Biochemist: The target is the thiamine biosynthesis protein ThiS from Aliidiomarina: MFIYINQHAIACGSDDTLAKVIRAYCDDHQLHFDEVAVAHNDSLMPRSQWAHQRVVAEQRFSLFSAVAGG

The starting antibody Fv, numbered sequentially along each chain, is: VH: QVQLVQSGGGVVQPGRSLKLSCLASGYSISKAIMNWVKQRPGRGLEWIGRILSSDGRTHYNQDFKDRFTISRDKSKNTLYLQMNSLRPEDTAVYYCARLEDLSFEDWGQGTLVTVSS VL: DIQMTQSPSTLSASVGDRVTITCKASENDIFFLSWYQQKPGKAPKLLIYGAKNLQTGVPSRFSGSGSGTDFTLTISSLQPDDFATYYCGQAGIESFTFGQGTKVEVK

The two are predicted to dock like this:
């Protein structure tokens, strides 16, 4: 199934957590997992919940970084 | 529960140095973005800088970059602020704080530094 | 650097009043704004994160709104515990900026 982070489609499994998908996205885009924040639609997703929340097909997330690369 | 306990403040003469400590419990600071915030008496909050989790990168407010250094000791789970060449305008309460989800979720109790001749 | 300007600087109000504090950013690049409450001799306390999300343990009379450069903190019915100084704050790229503060005091 697919979910979306900042317009990028991400292939994922039905048992994948939000934390796993965010970590994979960060690795692919040379971002640090510890430095990002994530919103679902207009609602910020608290980091404390990422490991406990499973992704649902077609979900769209916005990912923000407080640190610019380079 | 997450706690930040500060120490190391006091009264010092101009030109001297001081190192503040901020001990974390309930989580590892090595995975956190830790910050220092200054508040002069009767004034607002002023961000000093931050240190990023695993790689130790620091970012500073330009006003503090020359004299202040942020560091951490992972084995002691402690954040530090080294303040050099202290001046009377450095008299303030200094807070440590953890940045999470673009917000300061956790704060230390504050440490008073008084710089007087 | 992003500058945050709060209005008003001081506000006199009575218990039961609706209180509105605004925060304006100098740039249109706005992630999520946070709001903090500070009482004398105490550390700031996070009230609102992500512009509109109430932090755990914060009374529901507090709310946040806004987007872009203009943000608002509202206290729907002021209580005695709400006399304090309020700050907005925003994480920027390699930075963080606070507003100058708004003191809410007894009229």
């Amino acid at each position: 199934m697919f979910i979306y982070i900042n317009q990028h489609a991400i292939a994922c499994g039905s048992d994948d957590t939000l934390a796993k998908v965010i970590r994979a996205y960060c690795d692919d885009h040379q971002l640090h997992f510890d430095e990002v924040a994530v919103a679902h639609n207009d609602s910020l997703m608290p980091r404390s919940q990422w490991a406990h929340q499973r992704v649902v097909a077609e979900q769209r997330f916005s990912l923000f970084s407080a640190v610019a690369g380079g | 529960q997450v706690q930040l306990v500060q120490s190391g403040g006091g009264v010092v003469q101009p030109g001297r140095s001081l190192k503040l400590s901020c001990l974390a419990s309930g989580y590892s600071i090595s995975k956190a973005i830790m910050n220092w915030v200054k508040q002069r008496p009767g004034r607002g909050l002023e961000w000093i800088g931050r240190i990023l989790s695993s790689d130790g990168r620091t970012h500073y407010n330009q006003d503090f970059k020359d004299r202040f250094t942020i560091s951490r000791d992972k084995s002691k789970n402690t954040l530090y602020l080294q303040m050099n060449s202290l001046r009377p305008e450095d008299t303030a309460v200094y807070y440590c704080a953890r940045l999470e989800d673009l917000s300061f979720e956790d704060w230390g109790q504050g440490t008073l530094v008084t710089v007087s001749s | 650097d992003i500058q945050m300007t709060q209005s008003p600087s001081t506000l006199s109000a009575s218990v039961g009043d609706r209180v509105t504090i605004t925060c304006k950013a100098s740039e249109n690049d706005i992630f999520f704004l946070s709001w903090y409450q500070q009482k004398p001799g105490k550390a700031p306390k996070l009230l609102i994160y992500g512009a509109k999300n109430l932090q755990t343990g914060v009374p529901s009379r507090f709310s946040g709104s806004g987007s872009g450069t203009d943000f608002t903190l509202t206290i729907s019915s002021l209580q005695p515990d709400d006399f304090a100084t309020y700050y907005c704050g925003q994480a920027g790229i390699e930075s963080f900026t606070f507003g100058q503060g708004t003191k809410v005091e007894v009229k």

Structural biologist: Every structure here, and every gain, loss or lack of change, is computed rather than measured.

Biochemist: What does VH arginine 50 to tyrosine do in CDR-H2?

Structural biologist: The variant is predicted to bind worse than the starting design, which remains our template. Arg50 only grazes target Ala66, and the tyrosine variant cannot be placed reliably, so the contacts leave the loss unexplained.

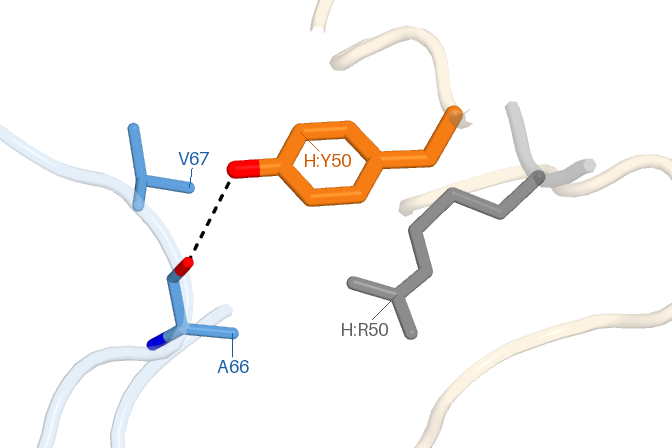
VH arginine 50 to tyrosine near target Ala66 and Val67, with the old side chain gray, the new one orange and target residues blue. Throughout, dashed lines are the polar contacts of just the one model drawn; the discussion ignores those that don't recur across predictions.

Biochemist: And VH leucine 52 to tyrosine, in the same loop?

Structural biologist: It underperforms in silico. Leu52 rests against target Glu35 and Val67. A bulky phenol ring may not fit there, though no dependable model of the complex emerges.

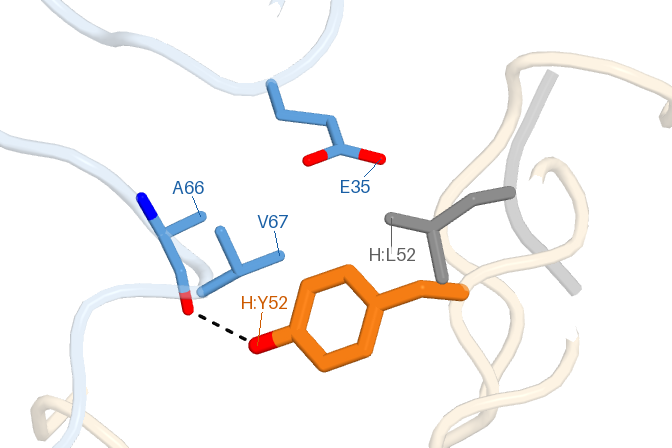
VH leucine 52 to tyrosine, with target Glu35, Ala66 and Val67.

Biochemist: In CDR-H3, what about VH leucine 102 to proline?

Structural biologist: That is expected to reduce affinity. Leu102 contacts target Ala37, while the proline variant's placement is uncertain. Proline shortens the side chain's reach and constrains the backbone, and either could matter.

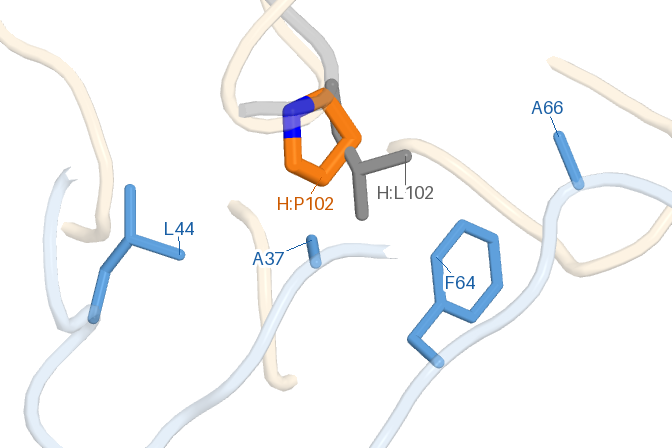
VH leucine 102 to proline, with target Ala37, Leu44, Phe64 and Ala66.

Biochemist: And VH leucine 102 to isoleucine?

Structural biologist: It is inferior by the score, with no trustworthy binding geometry. Isoleucine is similarly hydrophobic but branches nearer the backbone, suggesting that shape matters beside target Ala37.

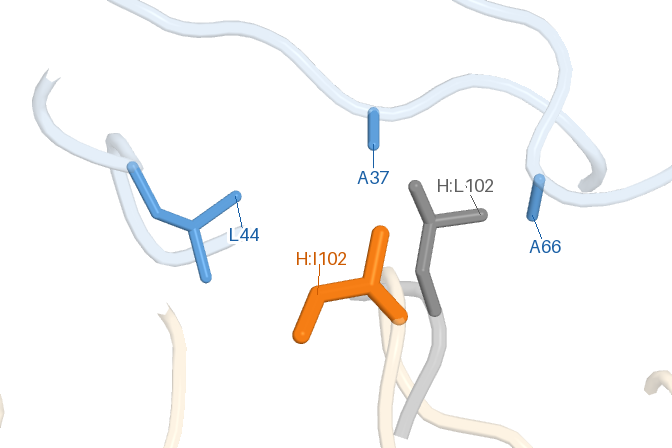
VH leucine 102 to isoleucine, with target Ala37, Leu44 and Ala66.

Biochemist: And VH leucine 102 to phenylalanine?

Structural biologist: This variant is predicted to bind better and becomes the template. The ring keeps target Ala37 and also reaches Phe64, Ser65 and Ala66, plausibly covering this largely nonpolar patch more fully. Elsewhere, VH Arg50 settles against target Ala66, and VH Ser53 hydrogen-bonds to target Glu35. That glutamate loses its salt bridge with VH Arg57 but escapes the like charge of VH Asp55, while VL Phe32 leaves target Ala39.

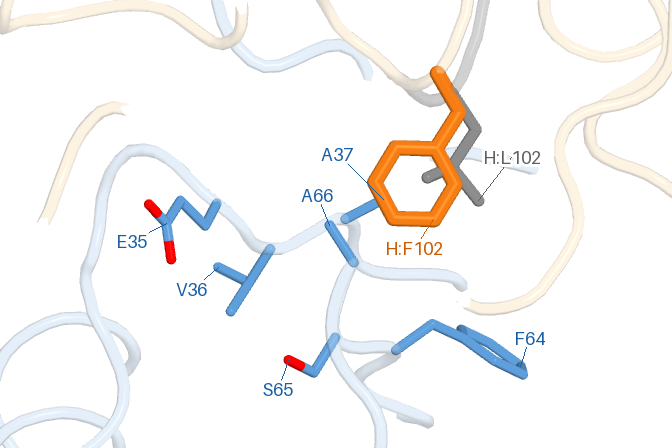
VH leucine 102 to phenylalanine, with target Ala37, Phe64, Ser65 and Ala66.

Biochemist: How does VL glutamate 94 to isoleucine fare in CDR-L3?

Structural biologist: It greatly underperforms the template in silico. Glu94 touches target Val67 and Ala68, hydrogen-bonds to the Ala68 backbone, and pairs backbone to backbone with Ala66. Isoleucine's side chain cannot hydrogen-bond, which may contribute, but the variant has no reliable placement.

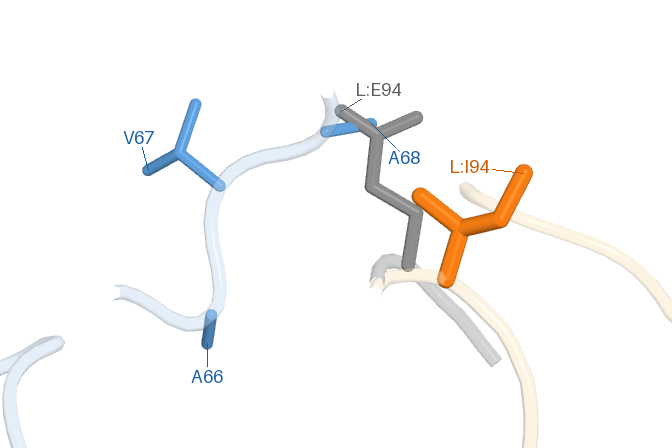
VL glutamate 94 to isoleucine, with target Ala66, Val67 and Ala68.

Biochemist: What about VH isoleucine 33 to arginine, in CDR-H1?

Structural biologist: It is predicted to bind far worse. Ile33 lies against target Glu35, and despite the opposite charge, arginine yields no convincing complex. Perhaps the space suits only a compact side chain.

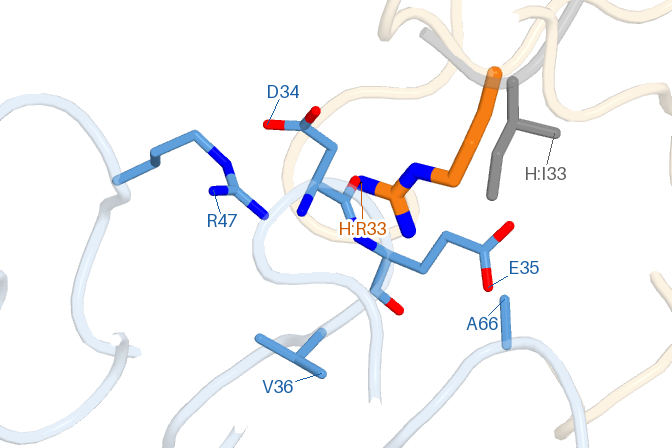
VH isoleucine 33 to arginine, with target Asp34, Glu35 and Arg47.

Biochemist: And VL isoleucine 93 to serine, in CDR-L3?

Structural biologist: The mutation is expected to enhance affinity greatly, and it joins VH Phe102 in the template. Isoleucine simply leans on target Ala68, whereas serine hydrogen-bonds to the backbone of target Ser65 and Ala68. A small hydroxyl group seems to suit this accessible backbone, even though VH Leu52 loses contact with target Val67.

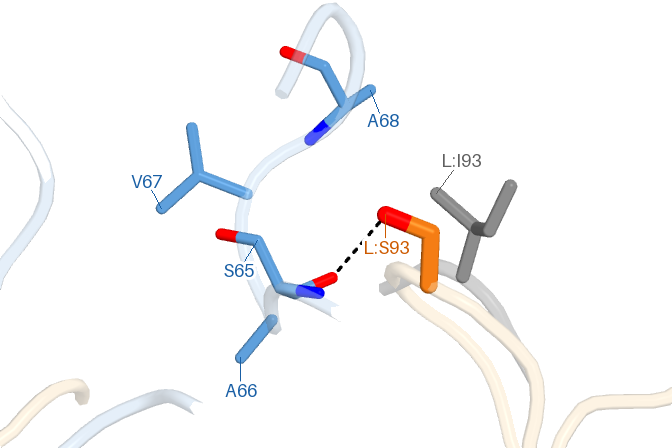
VL isoleucine 93 to serine, with target Ser65 through Ala68.

Biochemist: What does VH lysine 31 to threonine do in CDR-H1?

Structural biologist: Predicted binding is about the same, so the template keeps lysine. Both residues merely brush target Asp34, consistent with a peripheral position.

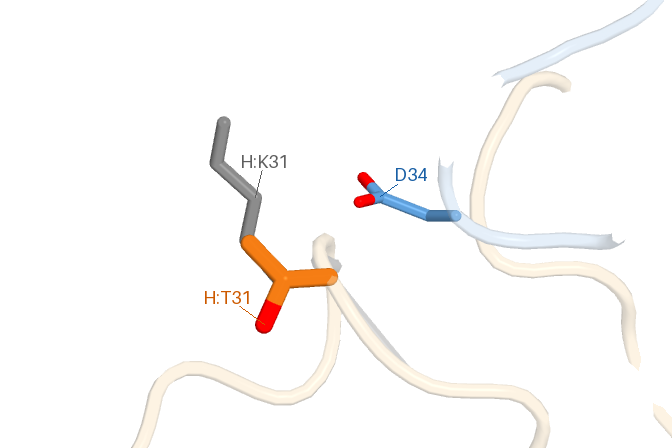
VH lysine 31 to threonine, with target Asp34.

Biochemist: In CDR-L1, what about VL phenylalanine 32 to arginine?

Structural biologist: By the score, it is far inferior. Phe32 covers target Ala37, Leu44 and Phe64. The variant's binding geometry is unresolved, but a charged group probably suits that hydrophobic surface poorly.

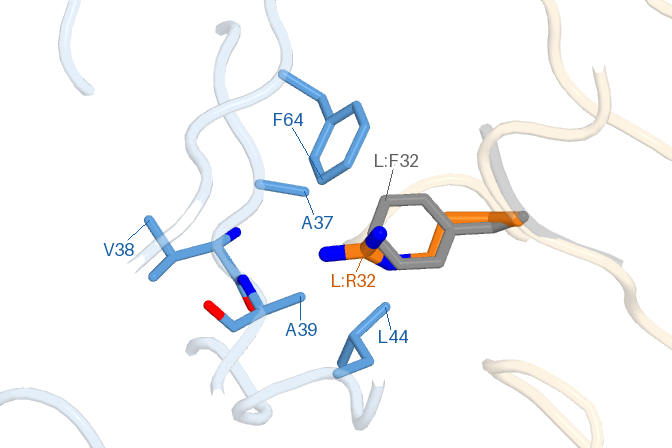
VL phenylalanine 32 to arginine, overlaid on the template's pose, with target Ala37, Leu44 and Phe64.

Biochemist: How does VH isoleucine 33 to valine fare?

Structural biologist: It underperforms in silico. Valine still touches target Glu35, but VL Ser93 loses its hydrogen bonds to the backbone of target Ser65 and Ala68, and VL Glu94 loses its bond to Ala68. Trimming one methyl group may subtly change how the whole Fv sits.

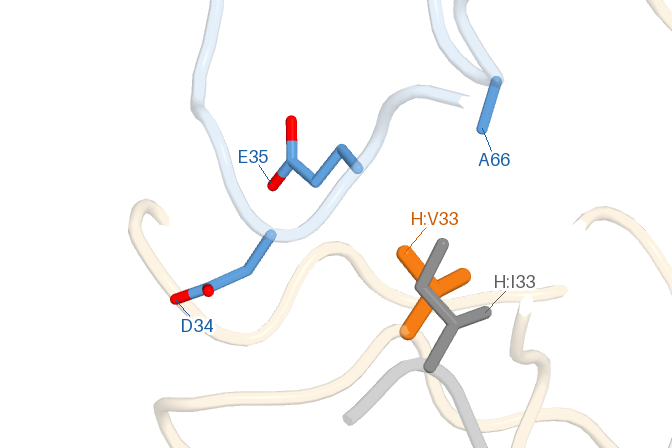
VH isoleucine 33 to valine, with target Asp34, Glu35 and Ala66.

Biochemist: And VH serine 53 to asparagine, in CDR-H2?

Structural biologist: That is expected to reduce affinity. The backbone hydrogen bond to target Glu35 survives, but serine's side-chain bond gives way to simple packing. VH Arg50 also loses its hold on target Ala66, and VL Ser93 its bond to target Ala68. The longer amide apparently cannot reproduce the hydroxyl's geometry.

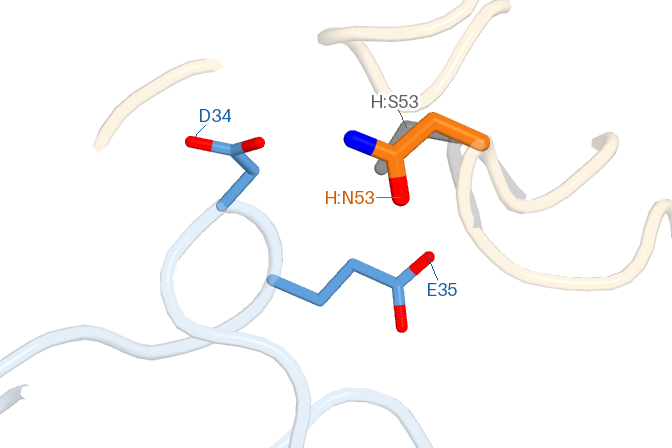
VH serine 53 to asparagine, with target Asp34 and Glu35.

Biochemist: What about VH leucine 52 to histidine?

Structural biologist: It is roughly level by the score, and leucine stays. Histidine keeps the contact with target Glu35, hydrogen-bonds to it, and reaches Ala66 and Ala68, while VH Lys31 meets target Asp34. However, VH Ser53 loses its bonds to Glu35, and VH Ser54 leaves target His32. The gains and losses seem to cancel.

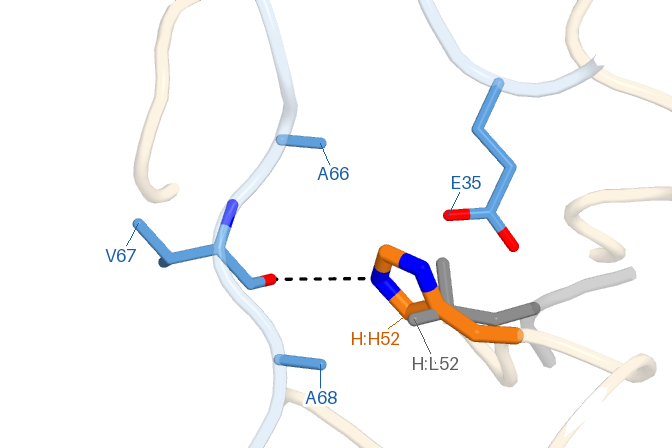
VH leucine 52 to histidine, with target Glu35, Ala66 and Ala68.

Biochemist: Further along CDR-H2, what does VH aspartate 55 to isoleucine do?

Structural biologist: The variant is predicted to bind far worse. Asp55 has no consistent partner, whereas isoleucine contacts target His32, as VH Leu52 now does too. VH Arg57 regains its salt bridge with target Glu35, but VH Ser53 loses its bonds to Glu35 and VH Ser54 its contact with His32. Aspartate may help indirectly, by supporting the loop shape that positions those serines.

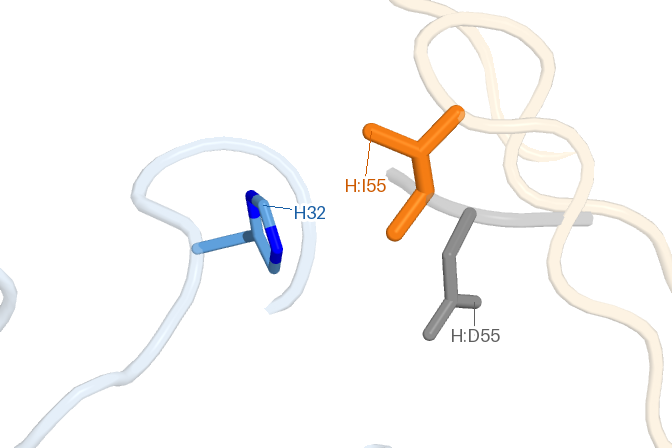
VH aspartate 55 to isoleucine, with target His32.

Biochemist: And VL phenylalanine 32 to lysine?

Structural biologist: It underperforms by a wide margin in silico. Lysine makes no lasting contact in place of the ring's packing against target Ala37, Leu44 and Phe64. The Fv shifts, separating VH Arg50 from target Ala66 and VH Leu52 from target Glu35. As with arginine, charge seems a poor substitute for an aromatic face.

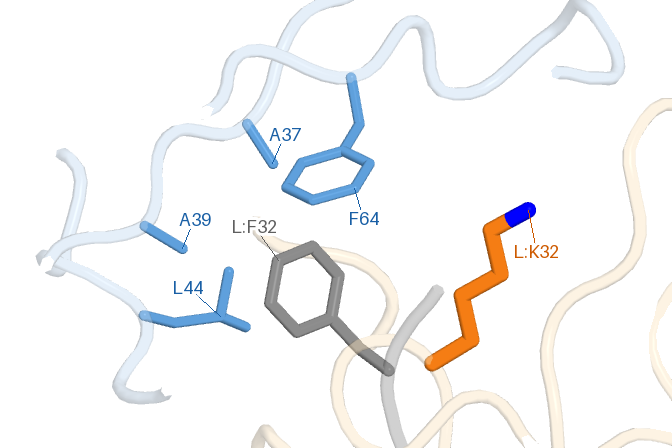
VL phenylalanine 32 to lysine, with target Ala37, Leu44 and Phe64.

Biochemist: How does VH leucine 52 to phenylalanine fare?

Structural biologist: It is far inferior by the score. The ring extends from target Glu35 to Ala66 and Val67, VH Lys31 meets target Asp34, and VH Arg57 forms a salt bridge with Glu35. Yet VH Ser53 loses its Glu35 bonds, and VH Arg50 its packing against Ala66. Unlike histidine, phenylalanine offers no replacement hydrogen bond, which may explain the difference.

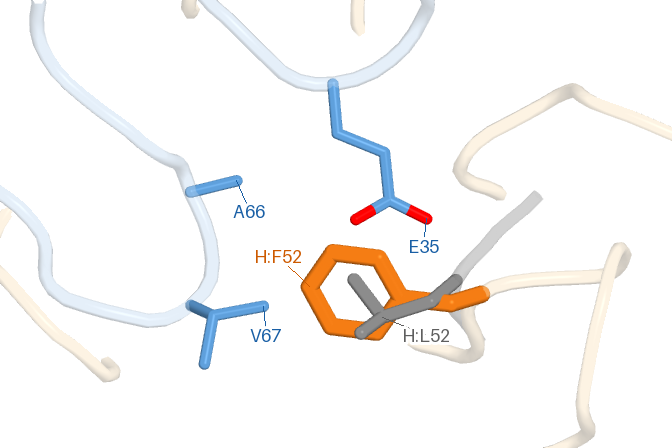
VH leucine 52 to phenylalanine, with target Glu35, Ala66 and Val67.

Biochemist: And VH leucine 52 to lysine?

Structural biologist: This mutation is expected to reduce affinity sharply. Lysine stays against target Glu35 and adds a salt bridge, but VH Ser53 loses its bonds there and VH Ser54 leaves target His32. Histidine incurs those losses too, but perhaps offsets them with broader packing that lysine lacks.

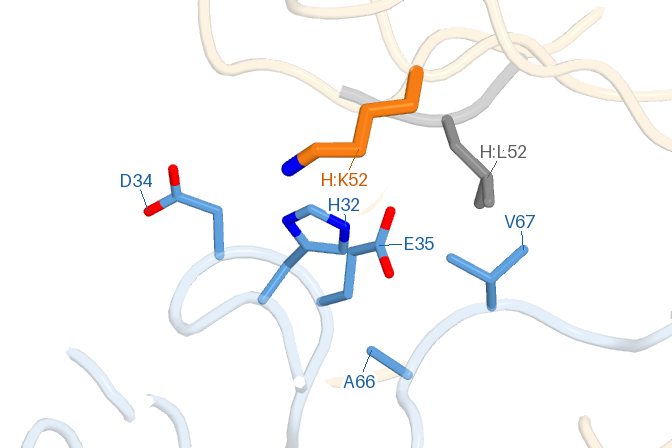
VH leucine 52 to lysine, with target His32, Asp34 and Glu35.

Biochemist: In CDR-H3, what about VH glutamate 100 to proline?

Structural biologist: It is predicted to bind far worse, so the template stands. Glu100 lies against target Arg47. Proline removes a complementary charge and could distort the loop, though the model is too uncertain to show which matters.

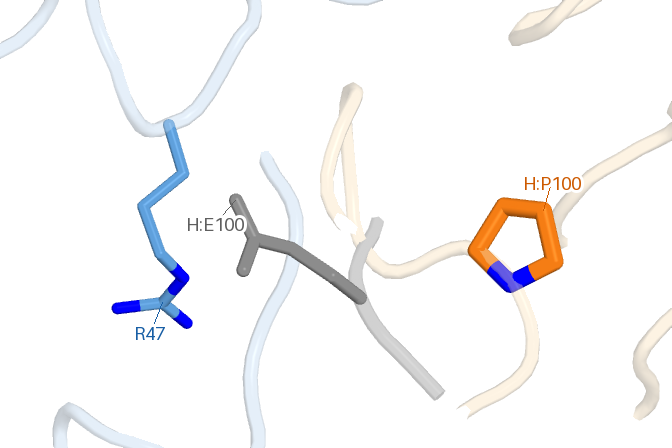
VH glutamate 100 to proline, overlaid on the template's pose, with target Arg47.

Biochemist: Which design comes out best overall?

Structural biologist: The one combining VH leucine 102 to phenylalanine with VL isoleucine 93 to serine. It is predicted to bind far better than the start, with moderate confidence in the modelled interface. Its sequence is: VH: QVQLVQSGGGVVQPGRSLKLSCLASGYSISKAIMNWVKQRPGRGLEWIGRILSSDGRTHYNQDFKDRFTISRDKSKNTLYLQMNSLRPEDTAVYYCARLEDFSFEDWGQGTLVTVSS VL: DIQMTQSPSTLSASVGDRVTITCKASENDIFFLSWYQQKPGKAPKLLIYGAKNLQTGVPSRFSGSGSGTDFTLTISSLQPDDFATYYCGQAGSESFTFGQGTKVEVK

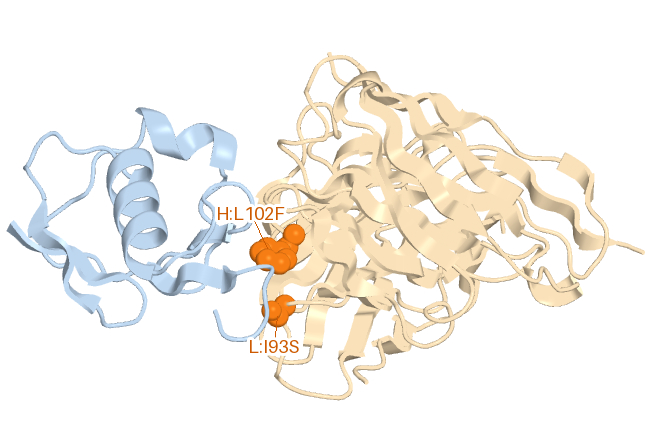
The final complex, with the target pale blue, the binder pale orange and the side chains that differ from the start as orange spheres.

Biochemist: So what does this target want from a binder?

Structural biologist: The predictions favor aromatic rings at VH 102 and VL 32 over the target's hydrophobic patch of Ala37, Leu44 and Phe64. VL Phe31 and Tyr49 add packing nearby, though no variant tests them. Small hydroxyl side chains are favored at VL 93, facing the backbone of target Ser65 and Ala68, and at VH 53, facing target Glu35. Beside that glutamate, the models favor isoleucine at VH 33 and leucine or histidine at VH 52. They also favor keeping VH Arg50 and VL Glu94 for bonds to the target backbone, VH Glu100 beside target Arg47, and VH Asp55 despite its lack of a steady contact.

They disfavor positive charge at VL 32, VH 33 or VH 52, larger rings at VH 52, and proline at VH 100 or 102. An added salt bridge or hydrophobic contact is no guarantee of better predicted binding when existing hydrogen bonds are lost in exchange.